A cysteine on a β-strand, with leucine and phenylalanine side chains nearby and a loop leading up to it, marked the site examined on the UPF0102 protein RVIR1_12640 from Pseudomonadota. The partner for this target was a helical minibinder of 90 residues. Nothing was measured in the laboratory: all structures and binding outcomes were computed predictions.

Target sequence: MALISKNLGKQAEDFAYRYLKAQGLCLITRNYACRLGEIDLIMQDKEMLVFVEVRYRQQHRFGHSLETVDAYKQTKLIKTAEYYLQSNPRFAEIPCRFDVLGISAGKPSSLLQKLRPSQHYPAQVEWLKNAFSR

Starting binder sequence: GATARAKRRFLRIFRRLRRKARAQIGEPPAADDDEDDDGSGDVTERDLRALRRAYRRYARLLRADGNRPALIALSFQYGYLKQRMLRLLQ

Co-folded model of the target and the binder:
């Protein structure tokens, strides 16, 4: 319970935002929601609008690289993005894409990391650009 | 009409370049790709410019027609292929 709280999801989303900002993307909005669904981050990469799904996994998840978004979730994300675009006509001629950003807790990977006084290891990021389309 | 012609031109260029990009990375052709006589070569900067020009022309006509559903669908098609082509051009 305490290891999987909404605070962990919020922390992962905050990290994803800072990561993407450092990569040069600009924020349009966070936590967009409508009756059709939710989008974690809407960012702009130069002239392209990017709808971002943030996924967080504990480092104990075995057998998984960055998971693809299943078809049900893809459908909801697409419908939600379409509603956003209908409601925001200023983006009418801006091309769009869907990205998935996977955030995993860091773990020690070498003896040198185990000898350090800190137990905080950097989060691992997997950024799947253009992960799915309509 | 002008919008229908722009649609056909965009789709012709889109399908050609999607097949070209998929072949460059060893992916099988898309299900709706037709046989073509010349799917050779890597994606080029000229290809990207041609796609962008076709996209912009069709998008403007769709906006003038007030066809927002088609404009939104076009934005996803173009964004998807553009991103793939940009990665291949790096």
């Amino acid at each position: 319970m305490a290891l999987i709280s909404k605070n962990l999801g919020k922390q992962a989303e905050d990290f994803a935002y800072r990561y993407l900002k450092a990569q040069g993307l600009c924020l349009i909005t966070r936590n967009y929601a409508c009756r059709l669904g939710e989008i974690d981050l809407i960012m702009q990469d130069k002239e392209m609008l990017v709808f971002v799904e943030v996924r967080y996994r504990q480092q104990h998840r075995f057998g998984h690289s960055l998971e693809t978004v299943d078809a049900y979730k893809q459908t909801k994300l697409i419908k939600t993005a379409e509603y956003y675009l209908q409601s925001n006509p200023r983006f009418a001629e801006i091309p769009c894409r869907f990205d998935v950003l996977g955030i995993s807790a860091g773990k020690p990977s070498s003896l040198l990391q185990k000898l350090r006084p800190s137990q905080h290891y950097p989060a691992q990021v997997e950024w799947l650009k253009n992960a799915f389309s309509r | 009409g002008a919008t229908a012609r722009a649609k056909r031109r965009f789709l012709r260029i889109f399908r050609r370049l999607r097949r070209k990009a998929r072949a460059q990375i060893g992916e099988p052709p898309a299900a709706d790709d037709d046989e073509d006589d010349d799917g050779s070569g890597d994606v080029t900067e000229r290809d990207l410019r041609a796609l962008r020009r076709a996209y912009r022309r069709y998008a403007r006509l769709l906006r003038a027609d007030g066809n927002r559903p088609a404009l939104i669908a076009l934005s996803f098609q173009y964004g998807y292929l553009k991103q793939r082509m940009l990665r291949l051009l790096q």

Each round applied one or more replacements to the current lead, the best design up to that point, and only a variant that ranked higher was carried forward.

The first round tried I72K, in the binder's third helix, and the variant was predicted to underperform the starting design. Neither molecule could be placed reliably on the target, so no particular contact explained the cost of exchanging a branched hydrocarbon for a flexible, charged side chain.

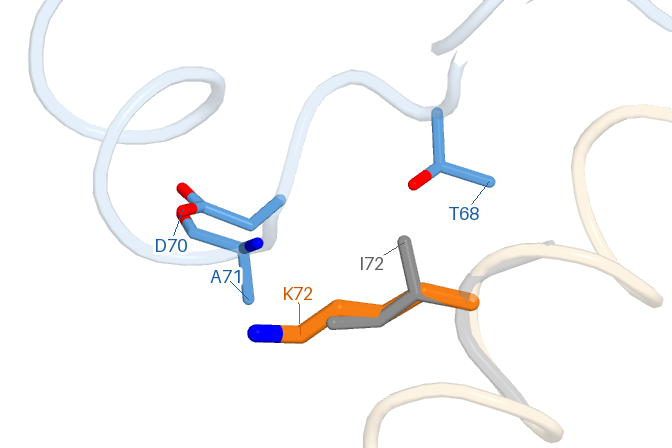
I72K near target Thr68, Asp70 and Ala71, with the old binder laid onto the new pose; in close-ups the old side chain is gray, the new one orange and target residues blue. The close-ups each come from a single predicted structure, whose polar contacts are dashed; only those that persist from model to model count as bonds in the text.

Y80R, two turns along the same helix, appeared to compromise predicted binding. An aromatic ring had given way to a positive charge, but the arrangement of the complex was again too uncertain to interpret. The binder kept Tyr80.

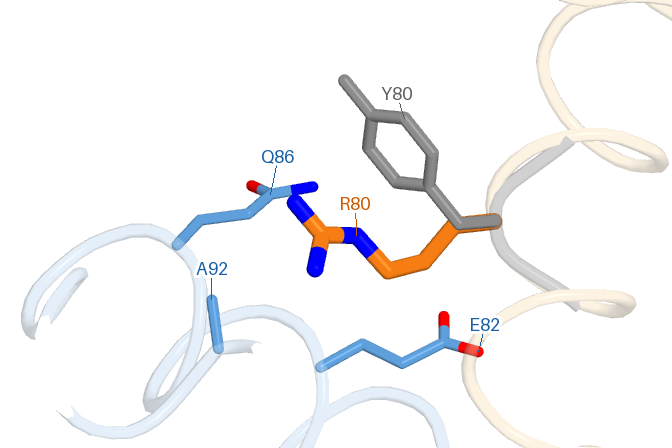
Y80R with target Glu82, Gln86 and Ala92, the old binder laid onto the new pose.

Binding after I72A was computed to be weaker. There was still no dependable pose, although the results with both lysine and alanine suggested that binder position 72 benefited from nonpolar bulk. The starting design remained the current lead.

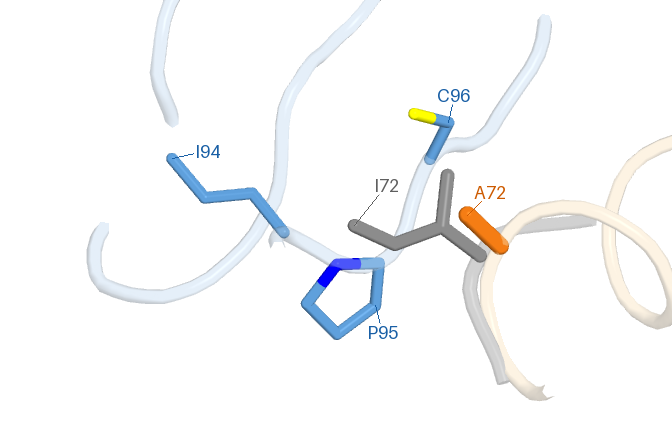
I72A with target Ile94, Pro95 and Cys96, the old binder laid onto the new pose.

Applied to that design, Q77D favored binding in the model, and the variant became the current lead. The complex now had a well-defined geometry, in which Asp77 on the binder's third helix formed a salt bridge with target Arg134. A carboxylate offered a charge pairing that glutamine could not, and this plausibly helped to orient the helix.

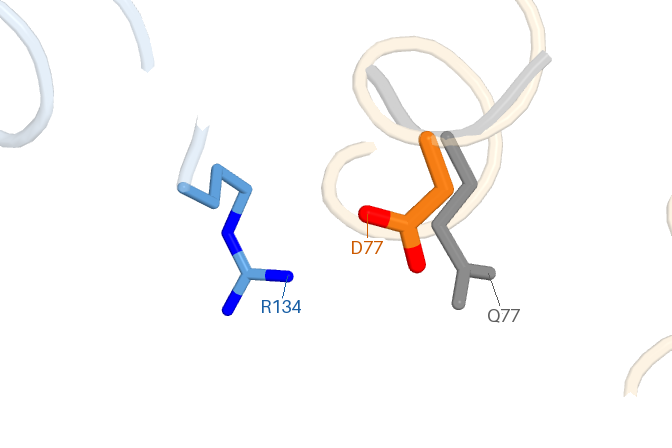
Q77D with target Arg134.

Following D77N, the complex was predicted to be far less stable. Asparagine had nearly the shape of aspartate but lacked the charge for a salt bridge to target Arg134, and the defined pose disappeared. With both amides inferior to the acid, charge seemed the deciding property, and the binder retained Asp77.

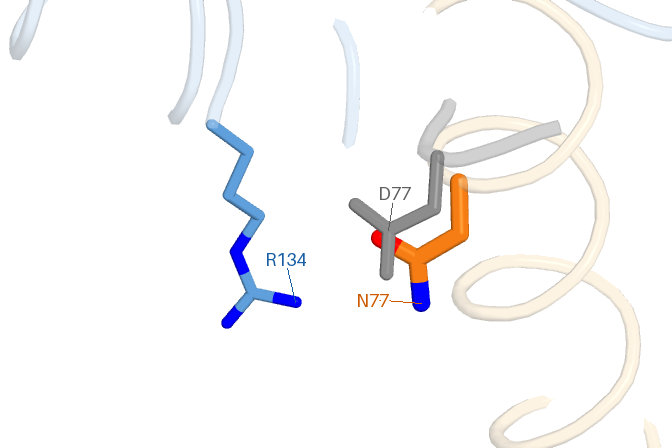
D77N with target Arg134.

Y80L fell far below the current lead in predicted binding. Binder Tyr80 had rested against target Asn130 and Ser133, with its backbone hydrogen-bonded to Asn130, whereas the leucine variant found no settled position. Since arginine had also been a poor substitute, the flat ring probably suited this polar loop in a way that neither length nor hydrophobicity reproduced.

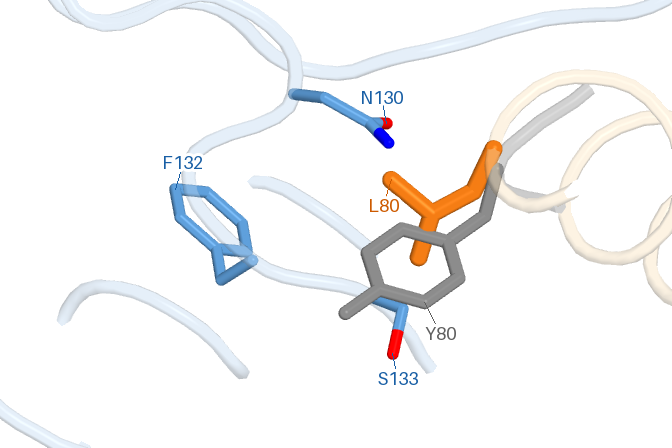
Y80L laid onto the earlier design's pose, with target Asn130, Phe132 and Ser133.

F76D, also in the third helix, appeared to compromise modelled binding severely. Binder Phe76 had sat among target Phe51, Ala81, Leu85, Cys96, Phe98 and Arg134, and with aspartate no trustworthy complex emerged. A small carboxylate would have covered little of this largely nonpolar patch while paying heavily to shed its water. The phenylalanine stayed.

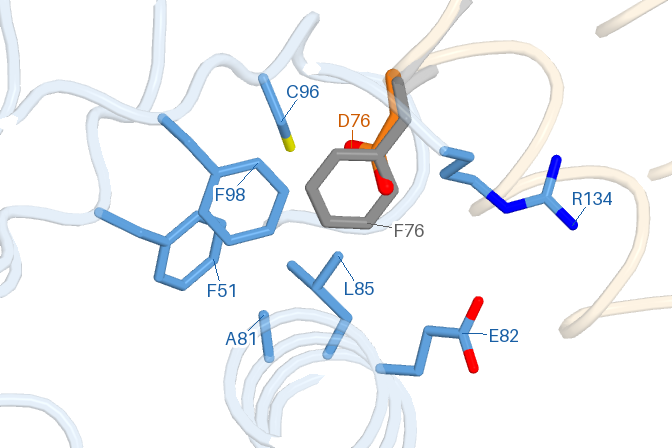
F76D laid onto the earlier design's pose, with target Phe51, Ala81, Glu82, Leu85, Cys96, Phe98 and Arg134.

Predicted binding after A59H, in the second helix, was much stronger, and the replacement was carried forward. Alanine had only grazed target Glu93, while histidine lay against it and hydrogen-bonded to its backbone, so the longer polar side chain apparently gave a better hold on the loop. Elsewhere, binder Tyr55 lost its own bond to that backbone, binder Leu71 lost its packing against Glu93, and binder Phe76 exchanged contact with target Phe51 for Glu82.

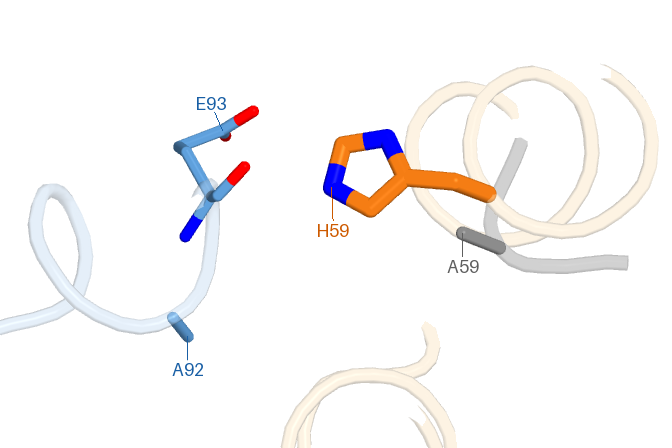
A59H with target Ala92 and Glu93.

Following I72T/S75K/Q83S, all in the third helix, the modelled complex was far less stable. In the current lead, Ile72 lay against target Leu85 and Gln86. Binder Ser75 hydrogen-bonded to the backbone of target Ala92 and Ile94 and paired its main chain with that of Cys96, while binder Gln83 bonded to target Arg97 and touched Asn130. The variant could not be positioned with confidence, and the loss could not be assigned to any one replacement.

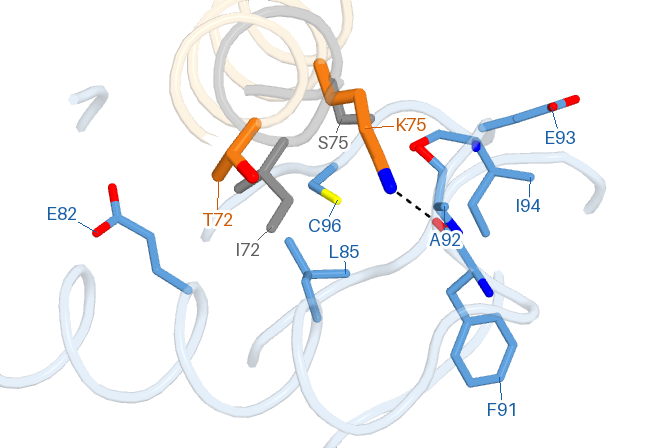
S75K and I72T with target Glu82, Leu85, Phe91, Ala92, Glu93, Ile94 and Cys96.

S75M alone was predicted to underperform the current lead by a wide margin. Methionine preserved the main-chain bond to target Cys96 and packed against Leu85, Ala92 and Cys96, but surrendered serine's bonds to the loop backbone. Other binder residues adjusted: His59 and Arg68 gained bonds to the backbone of target Ala92 and Leu85, respectively, and Phe76 left target Ala81 and Glu82 for Phe51. In this setting, the new contacts apparently did not repay those lost.

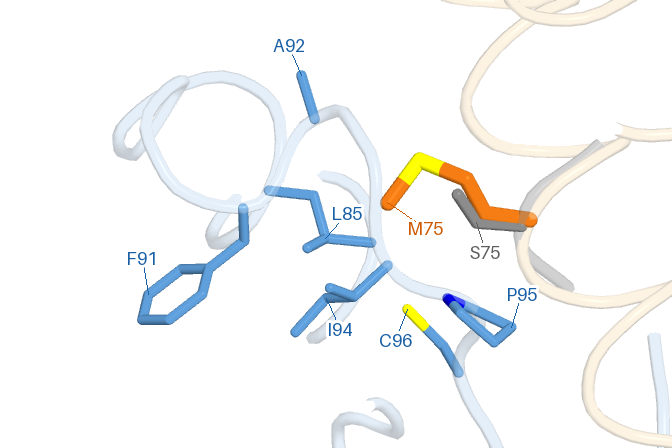
S75M with target Leu85, Phe91, Ala92, Ile94, Pro95 and Cys96.

L71Y/I72R/F76Q appeared to weaken computed binding greatly and left no reliable pose. Binder Leu71 had merely brushed target Ala92, but binder Ile72 and Phe76 had together covered target Leu85 and its surroundings. Making both polar was a likely cause, consistent with earlier rounds, although the three effects were not separated.

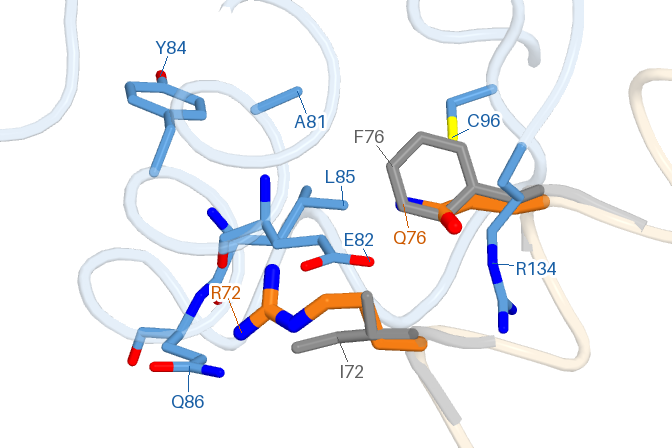
F76Q and I72R laid onto the earlier design's pose, with target Ala81, Glu82, Tyr84, Leu85, Gln86, Cys96 and Arg134.

Applied to the current lead, R87E favored predicted binding and was kept alongside Q77D and A59H. This position, near the end of the third helix, made only glancing contact with target Lys129 before and after. Reversing its charge may have turned repulsion into attraction at a distance, without any salt bridge. Binder Lys82 also came to rest against target Met48.

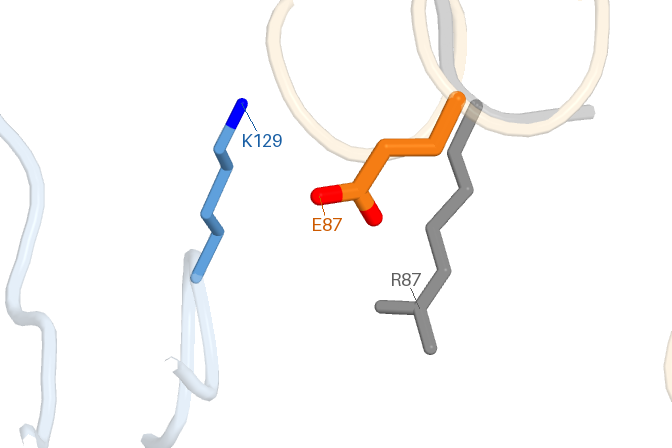
R87E with target Lys129.

Following L48A/H59A/S75M, the complex was computed to be more stable, and this variant became the current lead. Binder position 48, in the second helix, had no persistent contact in either form. The restored Ala59 touched target Glu93 without histidine's hydrogen bond, while Met75 traded serine's loop bonds for packing against target Leu85, Glu93, Ile94 and Cys96, keeping the main-chain bond. Binder Tyr55 regained the Glu93 backbone, Arg63 reached target Ala92, Arg68 moved a bond from the backbone of target Gln86 to that of Leu85, and Phe76 lost target Ala81 and Glu82.

Methionine had thus featured in opposite outcomes. Perhaps binder His59 and Met75 made incompatible demands on the same loop, but the simultaneous L48A left that explanation unproven.

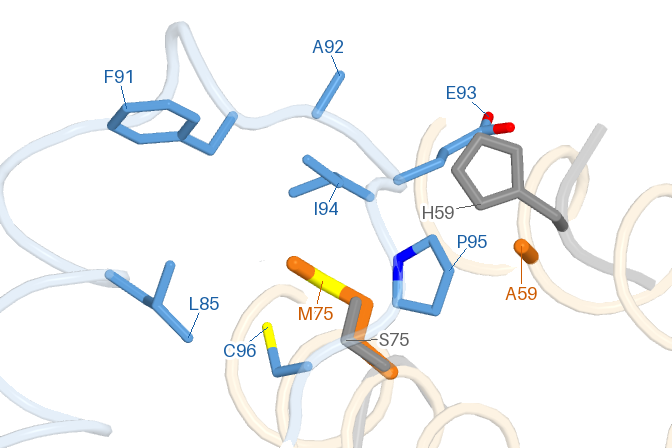
S75M and H59A with target Leu85, Phe91, Ala92, Glu93, Ile94, Pro95 and Cys96.

Y55L, in the second helix, ranked below the current lead in predicted binding. Tyrosine had hydrogen-bonded to the backbone of target Glu93, whereas leucine, shorter and without a hydroxyl, made no lasting contact. Binder Ala59 and Arg63 also lost their packing on the loop, which suggested that tyrosine had helped to hold this helix in place. New contacts from binder Leu71 to target Glu93 and from Met75 to target Pro95 did not compensate.

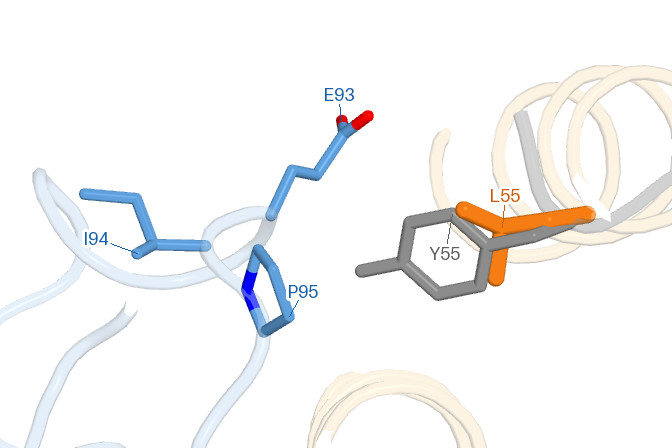
Y55L with target Glu93, Ile94 and Pro95.

Y55I/R68H/G79A appeared to compromise predicted binding severely, and the pose became uncertain. Besides removing the hydroxyl of binder Tyr55, it shortened binder Arg68, which had bonded to the backbone of target Leu85, Phe91 and Ala92 while lying against Gln86 and Pro89. Binder Gly79 had just skirted target Met48, Pro95 and Cys96, where an added methyl might have crowded the interface. Any of the three could have contributed.

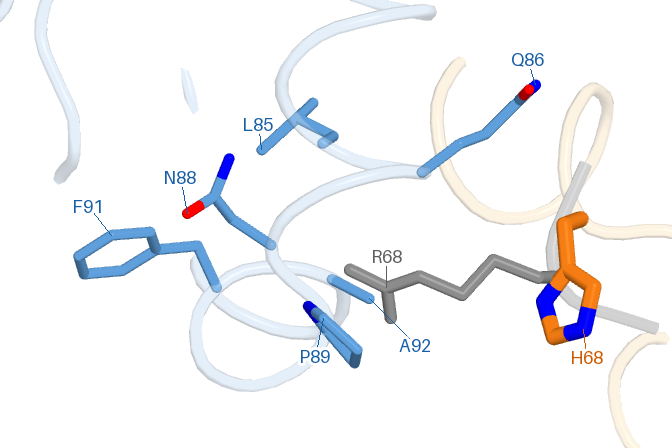
R68H with target Leu85, Gln86, Asn88, Pro89, Phe91 and Ala92.

Binding after Q83M was predicted to be about the same, so the current lead stood. Methionine gave up glutamine's hydrogen bond to target Arg97, kept the packing against Met48, Arg97 and Asn130, and added Lys129. The salt bridge from binder Asp77 to target Arg134, which had lapsed in the lead, also returned. The hydrogen bond seemed either dispensable or balanced by these gains.

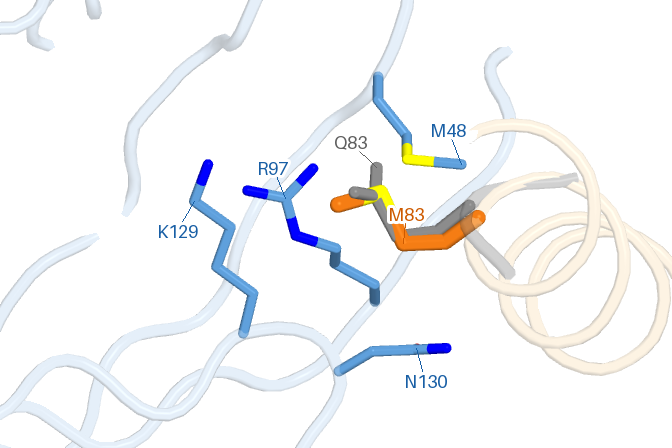
Q83M with target Met48, Arg97, Lys129 and Asn130.

Applied to the current lead, M75A disfavored modelled binding. The main-chain bond to target Cys96 survived, but the packing against Leu85, Glu93, Ile94 and Cys96 did not. Binder Arg68 also lost its bonds to target Phe91 and Ala92, though it gained one to Gln86. Alanine offered neither methionine's surface nor serine's hydroxyl, which probably left the loop less well held.

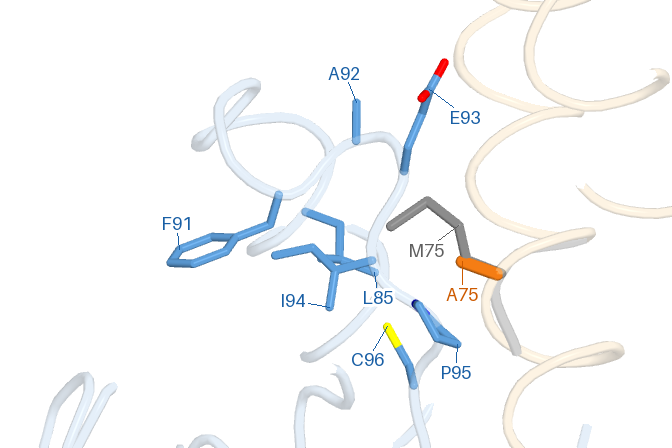
M75A with target Leu85, Phe91, Ala92, Glu93, Ile94, Pro95 and Cys96.

Following M75W, the predicted complex was far less stable. Tryptophan kept the main-chain bond to target Cys96 and spread over Leu85 and the loop from Phe91 to Ile94. However, binder Tyr55 lost its bond to target Glu93, Ala59 its packing there, and Arg63 its contact with target Ala92. The large, rigid ring seemed to win its own contacts at the expense of the second helix.

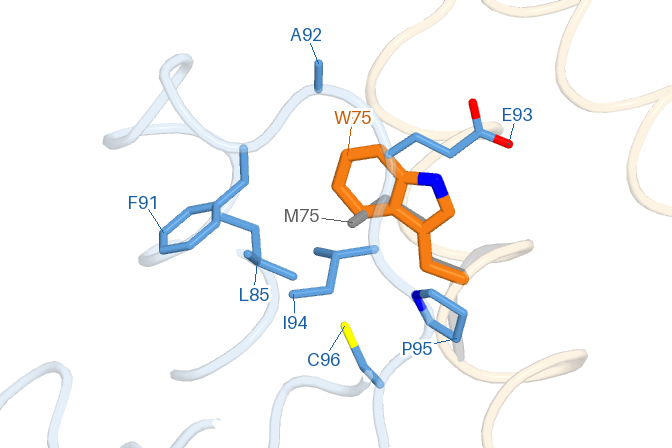
M75W with target Leu85, Phe91, Ala92, Glu93, Ile94, Pro95 and Cys96.

The best design overall came from the thirteenth round. It differed from the start by L48A/S75M/Q77D/R87E and ranked far above it in predicted binding.

Final binder sequence: GATARAKRRFLRIFRRLRRKARAQIGEPPAADDDEDDDGSGDVTERDARALRRAYRRYARLLRADGNRPALIALMFDYGYLKQRMLELLQ

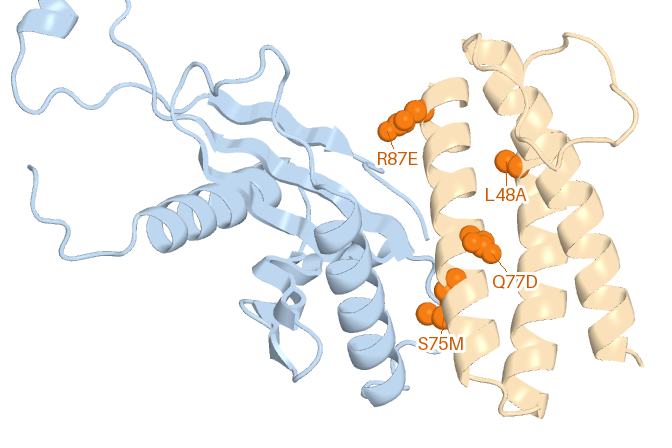
The whole final complex, with the target pale blue, the binder pale orange and the side chains that differ from the start as orange spheres.

The predictions favored a binder whose third helix carried a nonpolar center: Ile72 against target Leu85, Phe76 among target Phe51, Leu85, Cys96 and Phe98, and residue 75 paired by its main chain with target Cys96. Flexible methionine served there better than alanine or tryptophan when binder positions 48 and 59 were alanine, while serine was much preferred to methionine alongside Leu48 and His59. Farther along, binder position 80 favored tyrosine against target Asn130 and Ser133, and position 83 accepted glutamine or methionine beside target Arg97.

Around that center, the favored design reached the backbone of the target's Phe91 to Glu93 loop with long hydrogen-bond donors, Tyr55 and Arg68, and paired its Arg63 with target Glu93. Acids were preferred at binder positions 77 and 87, near target Arg134 and Lys129, even though neither held a steady salt bridge in the final model. The predictions weighed against charged or small side chains at binder positions 72 and 76, against neutralizing position 77, and against bulk at position 75 that cost the second helix its hold on the loop.